A phenylalanine, flanked by methionine and leucine, gives an oily patch to an otherwise largely acidic site on the YolD-like family protein from Paenibacillus. The binder is an antibody Fv. Every structure and binding effect described here is computed, not measured.

Target: MYAVPKPTKTKKDSRPSRDDFELQELAEQLDEARESRTQLSFTIWRKPNTVKGIVTKMDPGTQRVHIQTSYEGILKVPFLDILRAEHFE

Starting Fv: VH: QVQLQQSGPRLVRPSQTLSLTCAISGDSITRRSRAWSWIRQSPSRGLEWLGRTYYRSSWSNDYAVSVKSRITVNPDTSRNQFTLQLNSVTPEDTALYYCARGMYIVGLDAFQYWGQGTLVTVSS VL: QSALTQPASVSGSPGQSITISCTGTSSDIGDNNDLTWYQQHPDKAPKVLLYYVTQRFSGVSSRFSGSKSGNTASLTISGLQAEDQADYHCSSYAGNGSIVFGGGTKLTVL

Modelled complex:
């Protein structure tokens, strides 16, 4: 998988930049995981801890990805805030 | 490089069916998170999205309300192509027709790749 | 209505900045971040400049930037160049799954 660029420290809460090819690859990965019901570990902008869960929906009307977690219920996360999604080691 | 190559007749009589084909190279029509659209452009209407086909668990279509009673967009996975059929055309369907690939997921329907365009005239 | 409204034409001189507006409803623009800008030169297909209001497509100059305030999205072109003379279109993902386009803006570089 093509790696997401490392977040750079910038002034005040800038979301790390990713190009359209990187975002397209992320979207493909998440949709594959949704279909296969694969649990992933998500790095989310402005969350200090990774989130573990299964993608249940990718909603074009709201531009949010729905992640079913065992401990916080369903999270609805803006797609652009998902910096990375990884399989467990 | 992704390329979309269009083919089909440029003159269609009123009441007939307009049929166009878009052949895909450098990508696969079955690759997820893609949407394959038809868009037309005319001086009076500007750009007008007509419909799309996409695969999510199964093949699906979305069509613009203005044409949904007359339009079909079909994938052809064996030839890596998709088609437009627009039934019962009138002179108001005269336009430059494009096929395009969008990233159909979470609102990334930006049409990054376009075919070369086919000017279709509907005239007696 | 879901139609997006753009000025019919704008003009500017080389080196200046210009802004093209795209106005719609709250469902099309105000509460919706799926907004795309295209550049179209004569006899060519549109090319994506920006998506998600502000995100530049690969290879698009940083002279192109986008913003949104209320129900109006804006495309700004800084350091205007002759090759920027083209038609510019906005589009939005409507709530029913349709894509709606603005009427287009012809930019003339004087």
């Amino acid at each position: 998988m093509y790696a997401v660029p490392k977040p750079t420290k910038t002034k005040k809460d800038s979301r790390p930049s990713r190009d359209d090819f990187e975002l397209q690859e992320l979207a493909e990965q998440l949709d594959e995981a949704r279909e296969s019901r694969t649990q992933l570990s998500f790095t989310i902008w402005r969350k200090p801890n990774t989130v573990k869960g299964i993608v249940t929906k990718m909603d074009p009307g709201t531009q949010r990805v729905h992640i079913q977690t065992s401990y916080e219920g369903i999270l609805k996360v803006p797609f652009l805030d998902i910096l990375r999604a990884e399989h467990f080691e | 490089q992704v390329q979309l190559q269009q083919s089909g007749p440029r003159l269609v009589r009123p009441s007939q069916t307009l049929s166009l084909t878009c052949a895909i190279s450098g990508d696969s029509i079955t690759r997820r998170s893609r949407a394959w659209s038809w868009i037309r452009q005319s001086p009076s209407r500007g750009l007008e999205w007509l419909g799309r086909t996409y695969y999510r668990s199964s093949w699906s279509n979305d069509y613009a309300v203005s044409v949904k009673s007359r339009i079909t967009v079909n994938p052809d996975t064996s030839r890596n192509q998709f088609t437009l059929q627009l039934n019962s055309v009138t002179p108001e369907d005269t336009a430059l027709y494009y096929c395009a690939r969008g990233m159909y997921i979470v609102g990334l329907d930006a049409f990054q790749y376009w075919g070369q365009g086919t000017l279709v005239t509907v005239s007696s | 209505q879901s139609a997006l409204t753009q000025p019919a034409s704008v003009s500017g001189s080389p080196g200046q900045s210009i802004t093209i507006s795209c106005t719609g409803t709250s469902s099309d623009i105000g509460d919706n971040n799926d907004l795309t800008w295209y550049q179209q030169h004569p006899d060519k297909a549109p090319k994506v400049l920006l998506y998600y209001v502000t995100q530049r497509f690969s290879g698009v100059s940083s002279r192109f930037s986008g913003s949104k305030s209320g129900n109006t999205a804006s495309l700004t072109i800084s350091g205007l160049q002759a090759e920027d003379q083209a038609d510019y279109h906005c589009s939005s993902y409507a709530g029913n799954g349709s894509i709606v386009f603005g009427g287009g803006t012809k930019l003339t570089v004087l």

Antibody residues are marked HC or LC for the heavy or light chain and numbered sequentially along each. At the start, HC arginines face the target's helical E28, D31 and E35, while CDR-H3 reaches target M58, Q63 and F79. The LC meets target D20, P60, Q63 and L80.

## Step 1: LC N33D

On this prediction, LC N33D would strengthen binding. The CDR-L1 asparagine only grazes target Q63, whereas the aspartate makes a backbone hydrogen bond to it, so the benefit may come from loop placement more than charge. This variant becomes the running best.

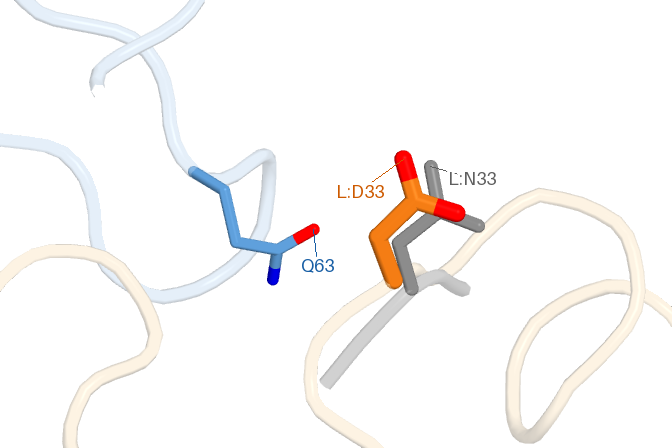
LC N33D beside target Q63, with the old side chain gray, the new one orange and the target blue. Dashes in these pictures mark polar contacts in a single prediction; the description keeps to bonds found in a majority of the models.

## Step 2: HC R56H+I105W

Against the running best, HC R56H+I105W is predicted to bind far worse. In CDR-H2, histidine trades a salt bridge with target D31 for a hydrogen bond and packing with target R34. In CDR-H3, tryptophan extends contact from target M58 to A27, P60 and F79, while HC Y104 leaves target P60. Either the lost charge or the added bulk could be responsible.

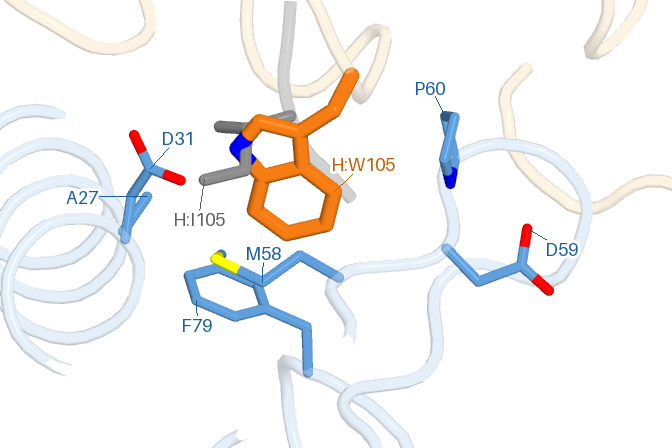
HC I105W among target A27, D31, M58, D59, P60 and F79.

## Step 3: HC L108P

For HC L108P, the predicted outcome is a large loss of affinity. The CDR-H3 leucine has no stable target contact, while proline rests against target L23 and Q24. A hydrogen bond to target Q63 also passes from LC N32 to LC D34. These contacts hardly explain the loss; proline's constrained backbone may distort the loop.

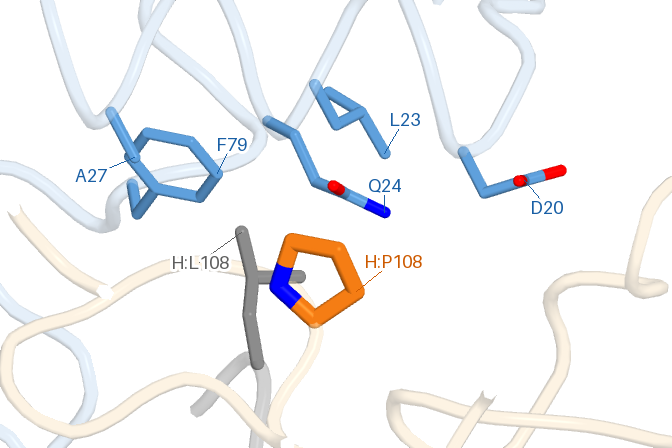
HC L108P near target D20, L23, Q24, A27 and F79.

## Step 4: HC S57Y+I105F

HC S57Y+I105F is expected to lower affinity. The CDR-H2 tyrosine replaces serine's hydrogen bond to target E35 with one to target R34 and lies against both. Phenylalanine spreads from target M58 to D59, P60, Q63, V65 and F79, and HC Y104 again leaves target P60. Broader contact brings no advantage here, though neither mutation can be blamed alone.

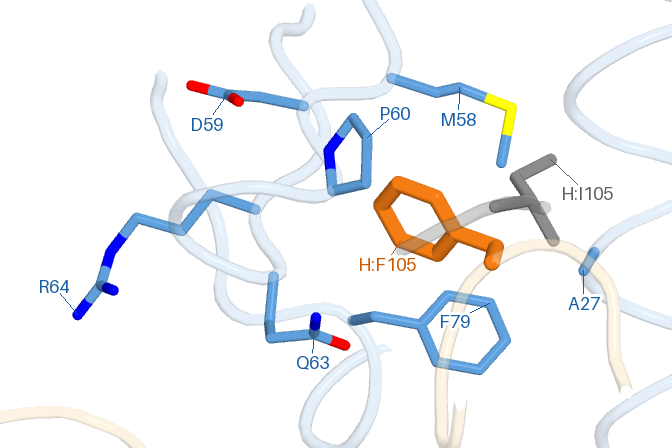
HC I105F with target A27, M58, D59, P60, Q63, R64 and F79.

## Step 5: HC R31Y

Introducing HC R31Y lowers predicted affinity. This CDR-H1 arginine forms a salt bridge with target E28, and tyrosine finds no lasting contact in its place. Positive charge appears to matter at this part of the acidic helix.

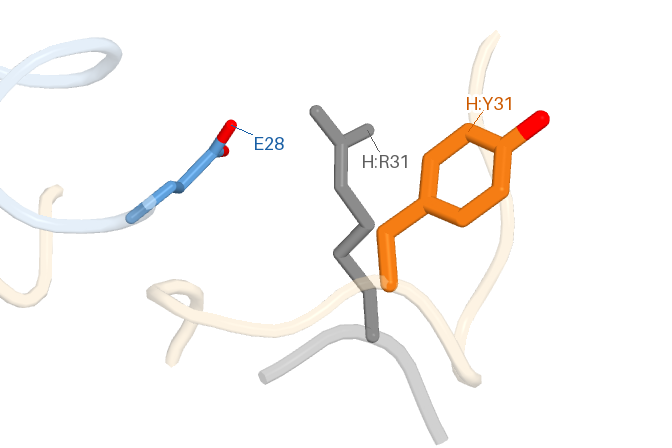
HC R31Y opposite target E28.

## Step 6: LC N32H

As modelled, LC N32H would weaken binding. The CDR-L1 asparagine hydrogen-bonds to target Q63, but histidine does not engage the target. Its ring is also polar, so the likely problem is size or geometry.

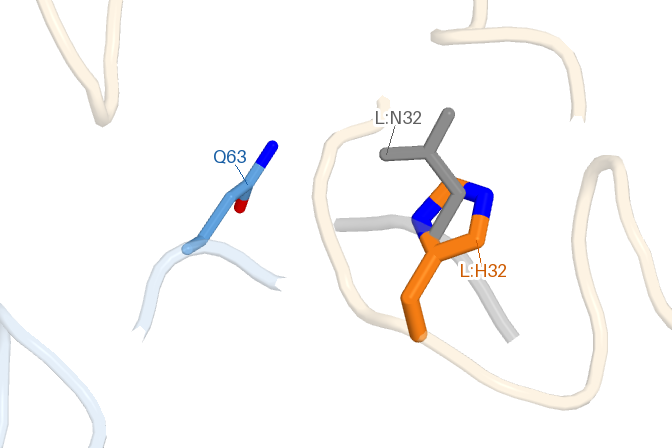
LC N32H near target Q63.

## Step 7: HC R34L

The HC R34L variant's computed binding is about equal to that of the running best, and it is not kept. A CDR-H1 salt bridge with target E28 gives way to a faint touch on target Q24. This bridge seems more dispensable than the one from HC R31 to the same glutamate.

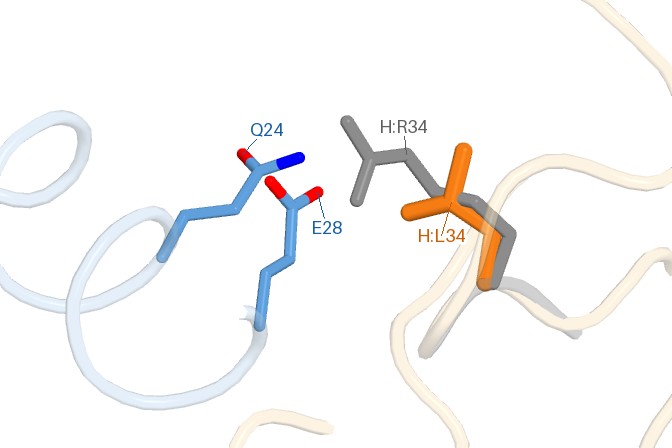
HC R34L with target Q24 and E28.

## Step 8: HC R32G + LC Y93F

For HC R32G + LC Y93F, the prediction is a large drop in affinity. The CDR-H1 arginine lies along target D31 and E32 and forms salt bridges with D31 and E35; glycine loses all of this. In CDR-L3, phenylalanine keeps tyrosine's contact with target P60 but not G61. The missing arginine is the likelier cause, although it is not tested alone.

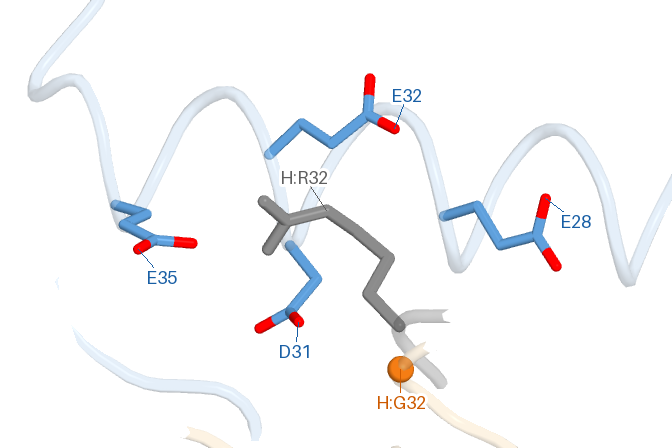
HC R32G facing target E28, D31, E32 and E35.

## Step 9: HC R101S+Q112L

HC R101S+Q112L is expected to leave affinity about the same and is not kept. In CDR-H3, serine drops a marginal contact with target Q24, and leucine settles against target D20, which glutamine only brushed. The pose shifts, adding HC contacts with target F21 and Q24 but breaking the HC R34 bridge to target E28. Gains and losses may cancel.

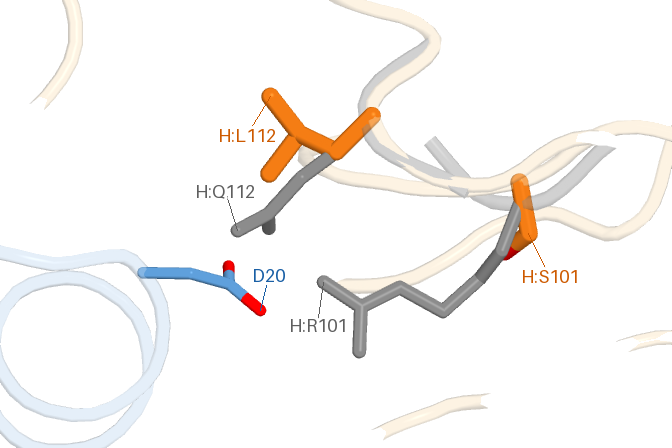
HC R101S+Q112L and target D20, with the old binder laid onto the new pose.

## Step 10: LC N32T

Introducing LC N32T roughly preserves predicted affinity. Threonine retains the hydrogen bond to target Q63 that histidine loses, suggesting that this position needs a small polar side chain able to make it. The running best keeps its asparagine.

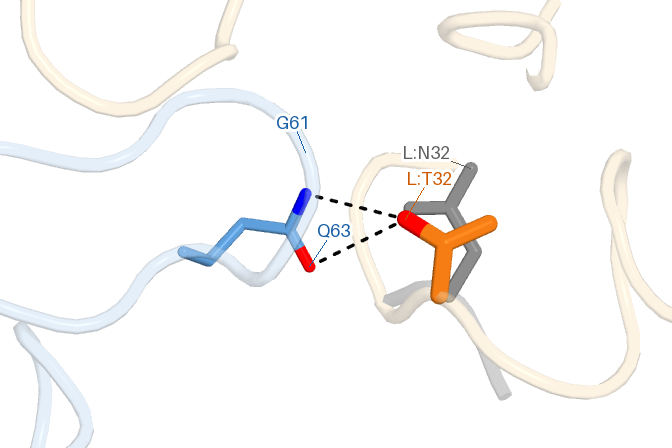
LC N32T beside target G61 and Q63.

## Step 11: HC S57G + LC Y52F

On this prediction, HC S57G + LC Y52F would make binding stronger. Glycine gives up the hydrogen bond to target E35, and the CDR-L2 phenylalanine keeps target L80 but loses Q63. Elsewhere, HC R56 gains packing with target D31 and HC M103 with target D20, while HC I105 moves from target M58 to L23. The benefit may lie in this resettling. Both mutations enter the running best.

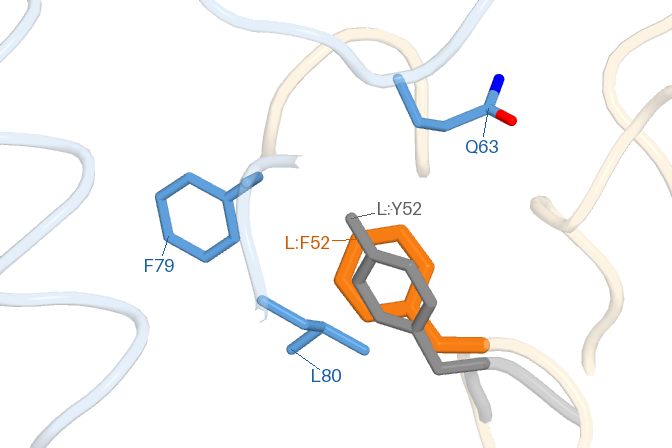
LC Y52F with target Q63, F79 and L80.

## Step 12: LC F52Y

Compared with the running best, the LC F52Y reversion has about the same predicted binding. Either ring rests on target L80, so the hydroxyl seems unimportant, which points to HC S57G as the source of the previous gain. The HC R56 bridge to target D31 also disappears without evident cost. LC F52 stays.

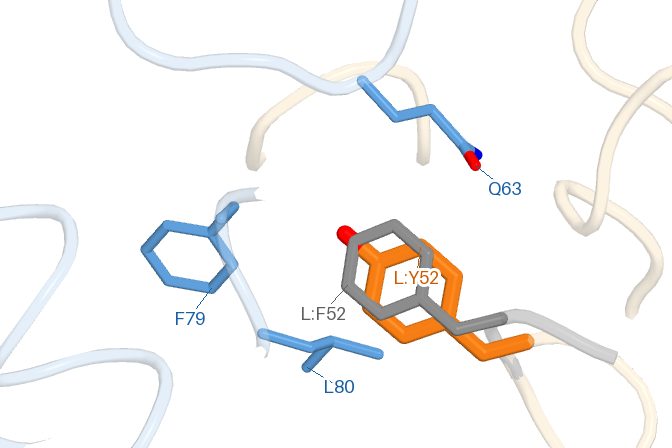
LC F52Y with target Q63, F79 and L80.

## Step 13: HC R34H+M103F

For HC R34H+M103F, the computed outcome is a loss of affinity. Histidine hydrogen-bonds to target Q24, which the arginine by now only skims, and the CDR-H3 phenylalanine covers target D20 and Q24 as methionine does. Nearby, HC S33 exchanges its backbone-mediated hydrogen bonds with target Q24 and E28 for other contacts. That may be the cost, but the contacts give no clear answer.

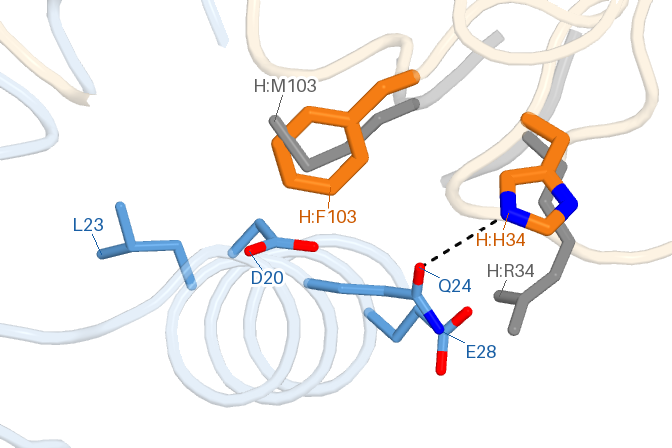
HC R34H+M103F along target D20, L23, Q24 and E28.

## Step 14: HC V106K

HC V106K is expected to lower affinity sharply. The CDR-H3 valine sits against target M58, Q63 and F79, whereas the lysine variant cannot be placed reliably on the target. Burying a long, charged side chain in this largely nonpolar patch is probably too costly.

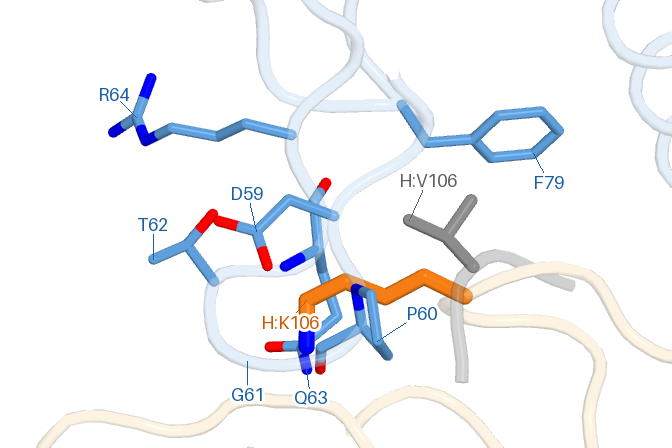
HC V106K laid onto the earlier design's pose, near target D59 through R64 and F79.

## Step 15: HC I105Y+V106F

Introducing HC I105Y+V106F reduces modelled affinity. Phenylalanine keeps valine's partners and adds target D59, P60 and V65. Tyrosine, however, loses isoleucine's packing with target L23, A27 and F79, only grazing A27, and HC R56 parts from target D31. The loop may lack room for adjacent aromatic rings.

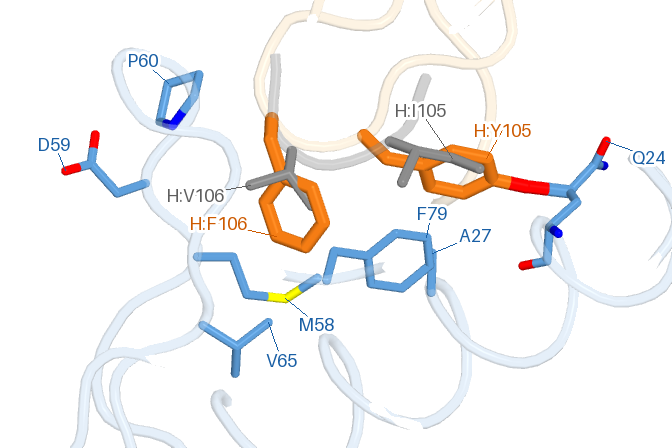
HC I105Y+V106F among target Q24, A27, M58, D59, P60, V65 and F79.

## Step 16: HC R56S + LC D34G

As modelled, HC R56S + LC D34G would strengthen binding. Serine replaces the salt bridge to target D31 with hydrogen bonds to target D31 and R34, plausibly suiting a spot of mixed charge. The CDR-L1 glycine largely withdraws from target Q63, perhaps making room, as HC G107 gains a backbone hydrogen bond to that residue and HC V106 reaches target P60. The credit cannot be divided, and both mutations join the running best.

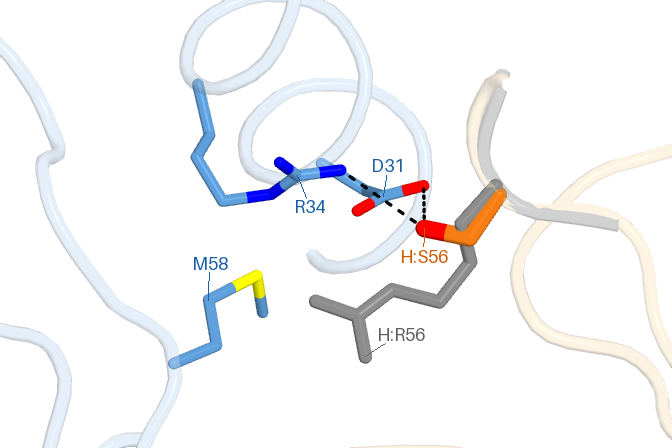
HC R56S with target D31, R34 and M58.

## Step 17: HC S56R+G107R

Against the running best, HC S56R+G107R is predicted to bind far worse. HC R56 recovers its bridge to target D31 but loses serine's hydrogen bonds. HC R107 lies against target P60 and Q63 without glycine's backbone bond, and HC V106 loses target D59 and P60. Crowding in CDR-H3 may contribute, though its effect is not separated from the reversion.

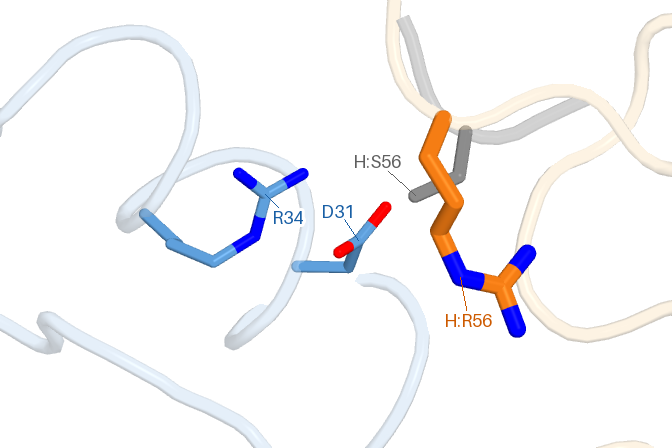
HC S56R beside target D31 and R34.

## The resulting design

The overall best comes from step 16 and carries HC R56S+S57G and LC N33D+D34G+Y52F. It is predicted to bind far better than the start, with a confidently modelled interface.

Final Fv: VH: QVQLQQSGPRLVRPSQTLSLTCAISGDSITRRSRAWSWIRQSPSRGLEWLGRTYYSGSWSNDYAVSVKSRITVNPDTSRNQFTLQLNSVTPEDTALYYCARGMYIVGLDAFQYWGQGTLVTVSS VL: QSALTQPASVSGSPGQSITISCTGTSSDIGDNDGLTWYQQHPDKAPKVLLYFVTQRFSGVSSRFSGSKSGNTASLTISGLQAEDQADYHCSSYAGNGSIVFGGGTKLTVL

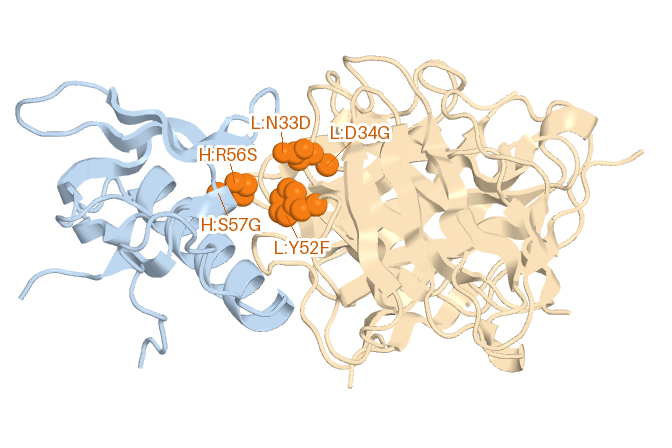
The final complex, with the target pale blue, the binder pale orange and side chains that differ from the start as orange spheres.

## What this target wants

The predictions favor arginine at HC 31 and probably HC 32, facing target E28, D31 and E35, while HC 34 tolerates leucine. Near target R34, they favor small neutral residues, with serine at HC 56 and glycine at HC 57, though each arrives with a partner mutation.

Around target F79, the preferred side chains are branched and aliphatic: HC I105 and V106. Target Q63 is best served by a small polar residue at LC 32 and backbone hydrogen bonds from LC D33 and HC G107. Phenylalanine or tyrosine at LC 52 covers target L80, while LC Y51, F57 and S58 hold target D20 and remain untested.

The predictions argue against lysine at HC 106, proline at HC 108 and histidine at LC 32. They also discourage added bulk in CDR-H3: every paired change that puts an aromatic ring at HC 103, 105 or 106, or arginine at HC 107, fares worse, even when the new side chain touches more of the target.